# Nanobody design against phosphoribosylpyrophosphate synthetase

The target was phosphoribosylpyrophosphate synthetase from *Pricia antarctica*.

Target sequence: MEDEYAKHELEFIKEYKEKGFTDNFRIVKGKLISSETSQEFEPTDLMIMGENRFEGMSNPSDLSILYAIKAPDGLKGTLLMAYGPNADISQHEFIEQIPEADQADRVDEPL

Starting nanobody, numbered sequentially: DVQLVESGGGLVQPGGSLRLSCAASESSISNYRIAWYRQGPGEQRELVAVIEPVGAAVYADSVKGRFTISRDNAKNMVYLLMSNLRPEDTAVYYCNRRANQPWGQGTQVTVSS

The two are predicted to dock like this:
Amino acid sequence: MEDEYAKHELEFIKEYKEKGFTDNFRIVKGKLISSETSQEFEPTDLMIMGENRFEGMSNPSDLSILYAIKAPDGLKGTLLMAYGPNADISQHEFIEQIPEADQADRVDEPL
Amino acid sequence: DVQLVESGGGLVQPGGSLRLSCAASESSISNYRIAWYRQGPGEQRELVAVIEPVGAAVYADSVKGRFTISRDNAKNMVYLLMSNLRPEDTAVYYCNRRANQPWGQGTQVTVSS
């Protein structure tokens, strides 16, 4: 059961990498940080190009959200956010400010 | 886009409870994350709680254990149940799909003895 959850997450990450979203992003102190370049970005520099939600098999509070994000200068990557008892609302506050791409430009499936 | 209207605010004594409503018209909100924000006197607007389409939620530390965000997709509504209210919860409360979307008028909550 956990293996099926892990396969679905890895499958989406692989698909985004095939579309050029190869960087791993993280949010630290109100900035999005590229693992490849160490560059920092504000929410208004960014564009959400896709998102996928994953529930835990036994516990809905294990929800994870995978975001595909475009940054300046052609930089593209993914950001994984997990829900849980200690979920950090400041990461959600950051995400709330990032513009979403038009449907025609998105790289995920329509909702 | 989605148009959201806040309601349910009012004057309440410390320790009291209120349930705020976020009503959507024109469009379904069943597939959107919805958030409650608040802005107290002289303060910046702050995120209070977020609920995902599947019901998972996150809360600001200041309201954990006292506030509960919920949704009723059949009625196209999101709620914020506020319990054990304190004077510092006094604010205008807003709901929104994303922080970069237009804000509604909000609903005033005043906690005073």

All structures and binding outcomes were computed by a structure prediction model, not measured.

## CDR2 and CDR1

Round 1 tested V58Q in CDR2, where valine packed against target Y83, A87, I89 and H92. Predicted affinity decreased sharply. The model could not place the variant reliably, perhaps because a longer, polar side chain suited this largely hydrophobic patch poorly.

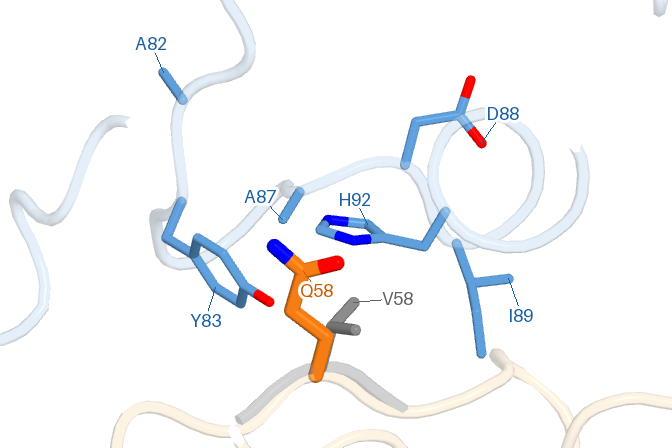
V58Q laid onto the earlier pose near target Y83, A87, I89 and H92, with the old side chain gray, the new one orange and target residues blue. Each close-up shows one of several predicted models, with close polar atoms joined by dashes; a bond that most other predictions lack is treated as absent in the text.

In round 2, N31Q lengthened a CDR1 residue that grazed target L111. Predicted affinity was essentially unchanged, and the starting design was kept. Glutamine made no lasting contact, suggesting that this peripheral position contributed little.

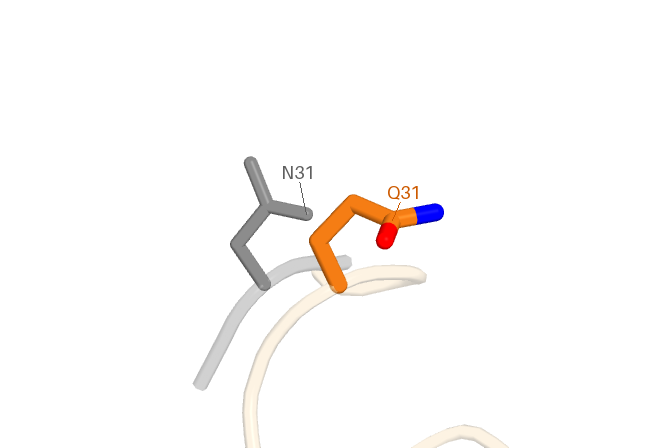
N31Q, with no target residue close enough to draw.

Round 3 introduced E52D in CDR2. The glutamate formed a salt bridge with target R53, packed against L63 and Y83, and hydrogen-bonded to Y83. The variant was superior by the score and became the best design so far. Aspartate kept these interactions and also packed against R53. Binder R33 gained a hydrogen bond to target Y83 and lost its unfavorable proximity to target R53, while binder K64 bonded to the target P85 backbone. The shorter acid probably let the surfaces fit more closely.

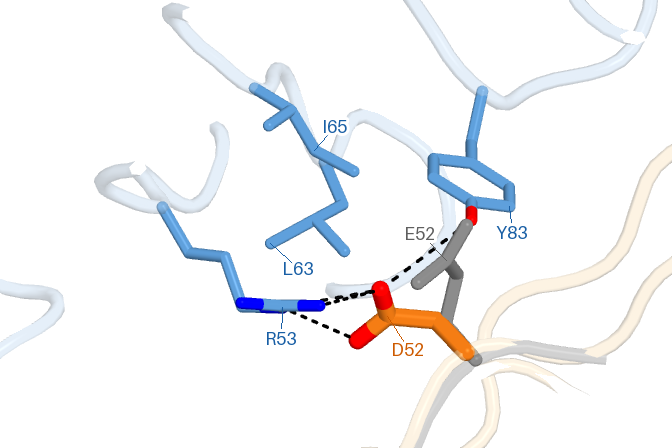
E52D beside target R53, L63 and Y83.

Round 4 tested V54D, replacing a valine that rested on target L63. This was expected to reduce affinity greatly. Aspartate only brushed target R53, and binder A56 also lost contact with L63. A nearby opposite charge apparently could not make up for the lost hydrophobic packing.

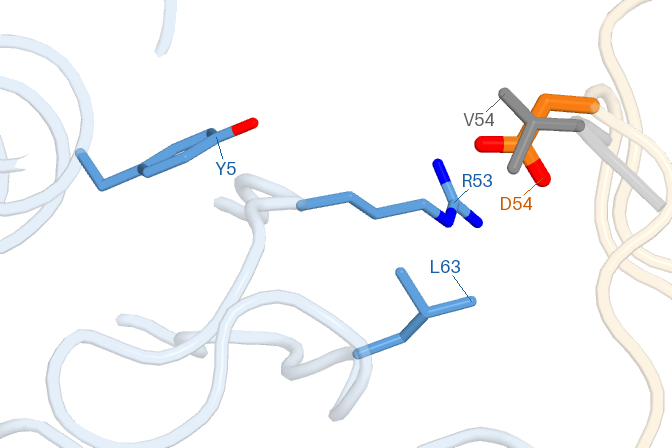
V54D near target R53 and L63.

In round 5, D52S replaced the aspartate that engaged target R53, L63 and Y83. The variant was less likely to bind, by the model. Serine retained only packing against Y83, suggesting that the salt bridge and hydrogen bond made by both acids were valuable.

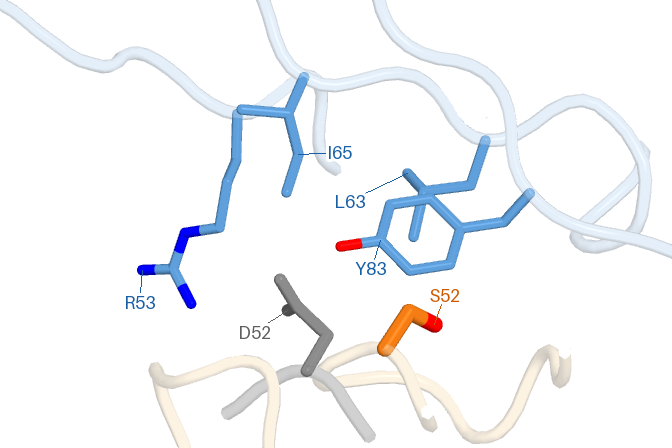
D52S beside target R53, L63 and Y83.

## CDR3 and CDR2

Round 6 made the CDR3 change A99N. Alanine lay against target E96 and Q97 and shared a backbone hydrogen bond with E96. Predicted affinity decreased. Asparagine bonded to the target I98 backbone instead, while binder R98 lost its own bond there and binder R97 lost its salt bridge to target E100. The larger side chain probably shifted the loop.

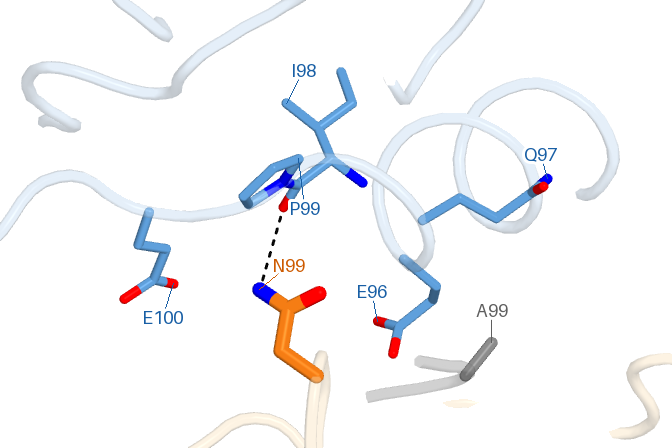
A99N near target E96, Q97, I98 and E100, with the old binder laid onto the new pose.

Round 7 tested V50Y in CDR2, where valine lightly touched target Y83, H92 and E96. The variant was far inferior by the score. No dependable binding pose emerged, possibly because the ring needed more room than the interface offered.

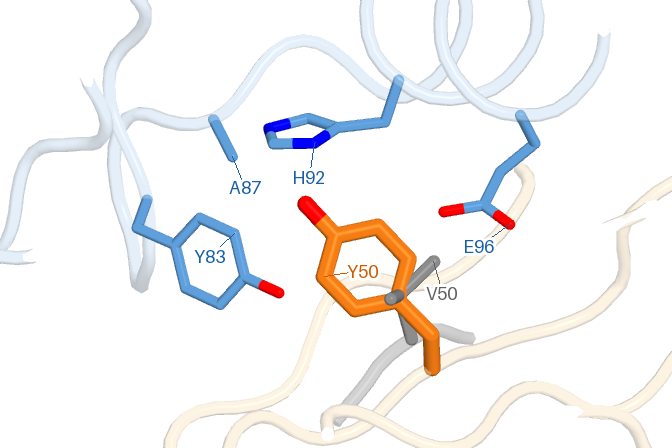
V50Y near target Y83, H92 and E96.

In round 8, V58L replaced the valine set against target Y83, A87, I89 and H92. By the model, this variant was much less likely to bind. As with glutamine, its position on the target was uncertain. Since leucine is hydrophobic, the site seemed to need valine's compact, branched shape as well as its nonpolar character.

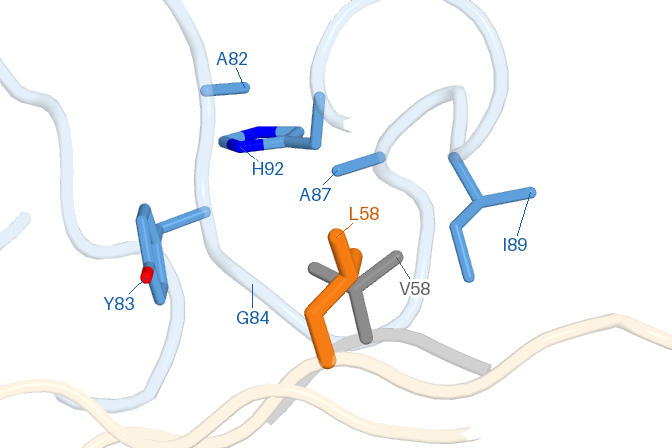
V58L near target Y83, A87, I89 and H92.

Round 9 introduced A56G, removing a CDR2 methyl group that packed against target L63 and Y83. The change was expected to enhance affinity and joined E52D in the best design so far. Glycine made only faint contact with those residues, and binder R98 lost its salt bridge to target E100. The contacts did not explain the gain, although glycine may have eased the loop's backbone geometry.

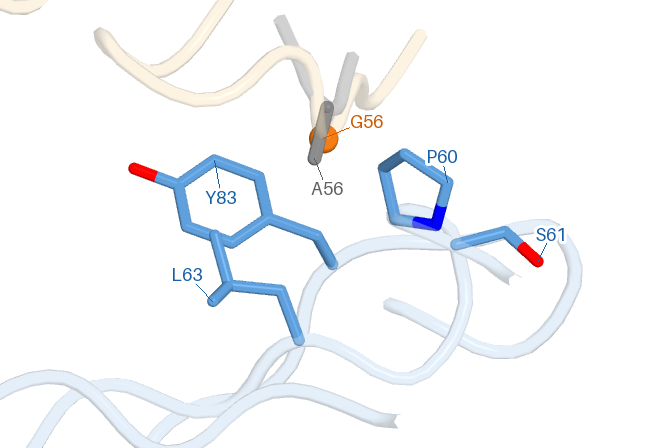
A56G beside target L63 and Y83.

## The arginines of CDR1 and CDR3

Round 10 tested R33H. This CDR1 arginine hydrogen-bonded to target Y83 and H92 and formed a salt bridge with E96. Predicted affinity fell steeply. Histidine bonded to target E51 and R53 instead, and binder D52 lost its packing against target L63. Shorter and mostly uncharged, histidine probably could not replace arginine's link to E96.

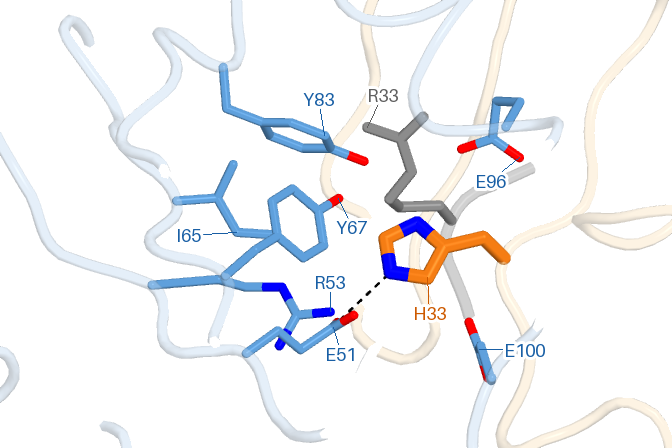
R33H among target E51, R53, Y83 and E96.

In round 11, R98F replaced a CDR3 arginine that packed against target E96 and E100 and bonded to the backbone of I95 and I98. A large reduction in affinity was expected. Phenylalanine kept only the E96 packing, and binder R33 lost its bonds to target Y83 and H92. The likely cause was that the ring could not donate hydrogen bonds to the backbone carbonyls at the end of the target helix.

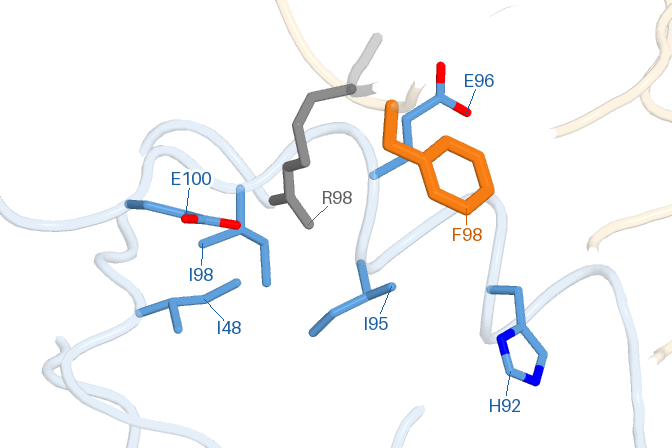
R98F near target I95, E96, I98 and E100.

## The CDR2 loop and CDR3

Round 12 tested G56Y, at the glycine that skimmed target L63 and Y83. The variant was inferior by the score. Tyrosine bonded to the target P60 backbone and packed against S61, D62, L63 and Y83. However, binder D52 lost its hydrogen bond to target Y83, and binder V54 lost contact with target L63. The added contacts apparently cost more valuable ones nearby.

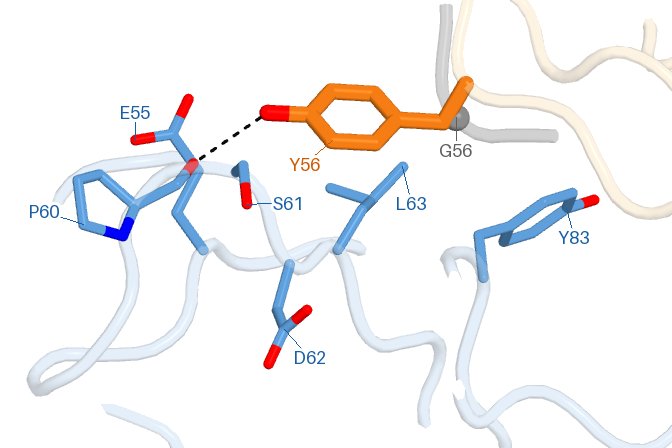
G56Y beside target P60, S61, D62, L63 and Y83.

Round 13 made the change P53Y, where the binder's proline lay against target R53. The model rated this variant far less likely to bind. Tyrosine still touched R53 and added a hydrogen bond to target E51, but binder D52 lost its salt bridge and its packing against target R53 and L63. Proline may have held the loop in a shape that positioned the aspartate.

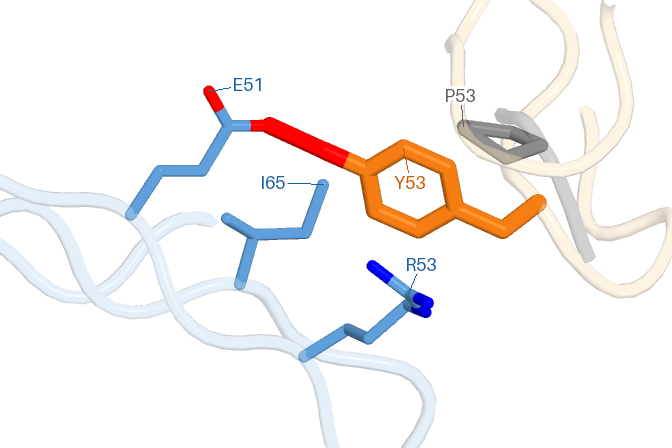
P53Y near target E51 and R53.

In round 14, A57T altered a CDR2 residue whose backbone hydrogen-bonded to that of target G84. Predicted affinity increased, and the change was carried forward with E52D and A56G. Threonine kept the same bond and added no contacts, leaving the gain unexplained. Its preference for an extended backbone may have steadied the pairing.

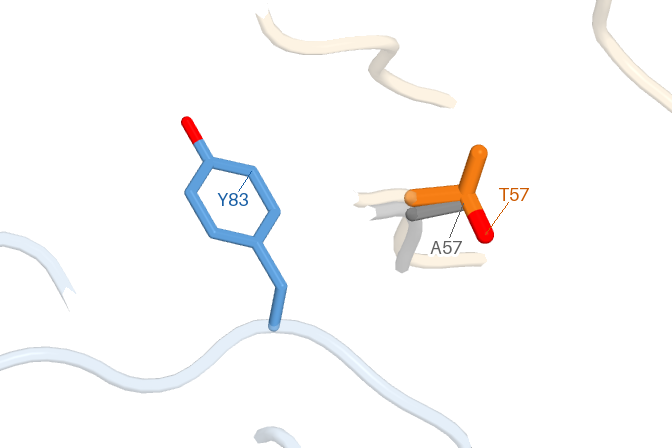
A57T beside target Y83.

Round 15 tested G56L, again replacing the glycine at the edge of target L63 and Y83. The change was expected to reduce affinity substantially. Leucine packed against both, but binder D52 lost its hydrogen bond to target Y83 and its packing against R53 and L63. Alanine, tyrosine and leucine had all fared worse than glycine, suggesting that the loop sat best without a side chain here. Tyrosine's extra contacts may have softened its penalty.

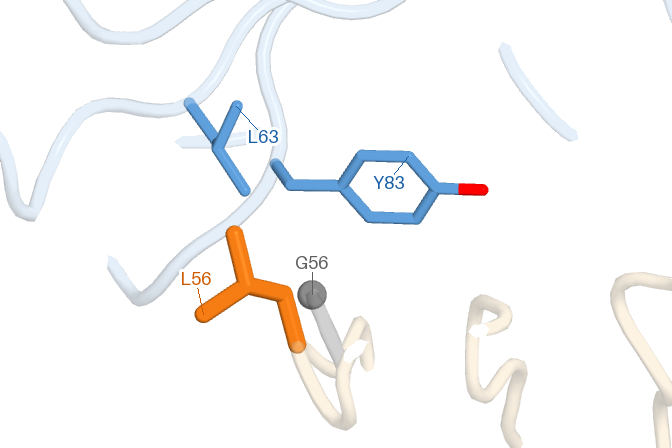
G56L beside target L63 and Y83.

In round 16, R98N replaced the arginine that bonded to the target I95 and I98 backbone and lay against E96 and E100. Predicted affinity decreased greatly. Asparagine retained only the E96 packing, and binder R97 lost its salt bridge to target E100. With the phenylalanine result, this suggested that neither polarity nor bulk could substitute for arginine's reach and hydrogen bond donors.

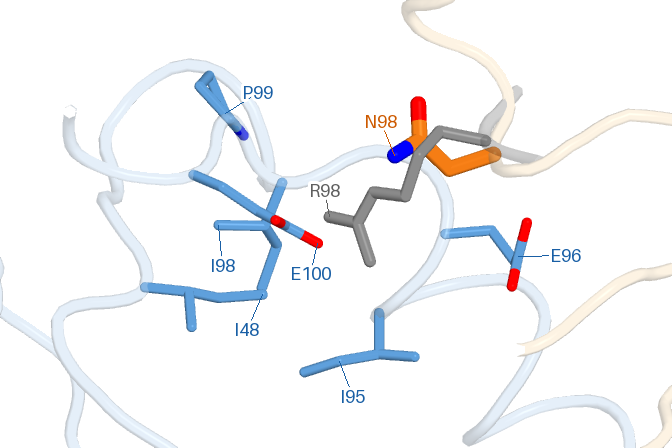
R98N near target I95, E96, I98 and E100.

## The complete interface

The best design overall was E52D+A56G+A57T. It was far superior to the starting nanobody by the score, and its interface was predicted with confidence.

Final sequence: DVQLVESGGGLVQPGGSLRLSCAASESSISNYRIAWYRQGPGEQRELVAVIDPVGGTVYADSVKGRFTISRDNAKNMVYLLMSNLRPEDTAVYYCNRRANQPWGQGTQVTVSS

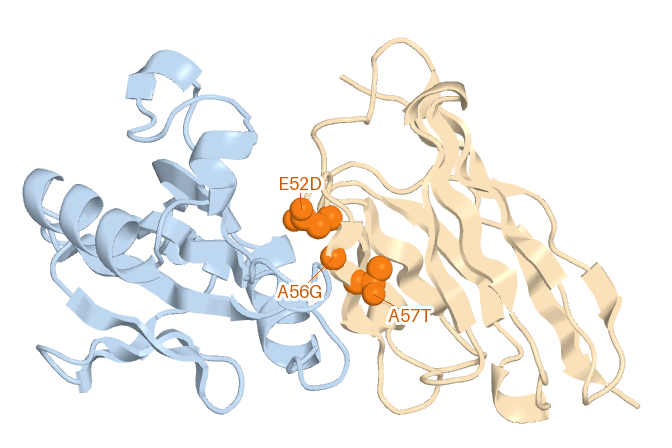
The final complex, with the target pale blue, the binder pale orange and side chains that differ from the start shown as orange spheres.

Against target R53, L63 and Y83, the predictions favored a short acid at binder position 52, supported by proline at 53, hydrophobic valine at 54 and glycine at 56. They preferred threonine to alanine at 57, which paired with the target G84 backbone, and compact valines at 50 and 58, the latter against target A87, I89 and H92.

Around target E96 and the end of its helix, the predictions favored arginine at binder positions 33 and 98 and a small residue at 99. Binder Y37, L47, K64 and R97 also made contacts but were never varied, while position 31 appeared to matter little.

The changes to avoid, by these predictions, were enlarging residues 50, 53, 56, 58 or 99, placing an acid at 54, removing the acid at 52, and replacing R33 or R98. New contacts were no sign of a better design when they displaced the interactions of binder R33, D52 or R98.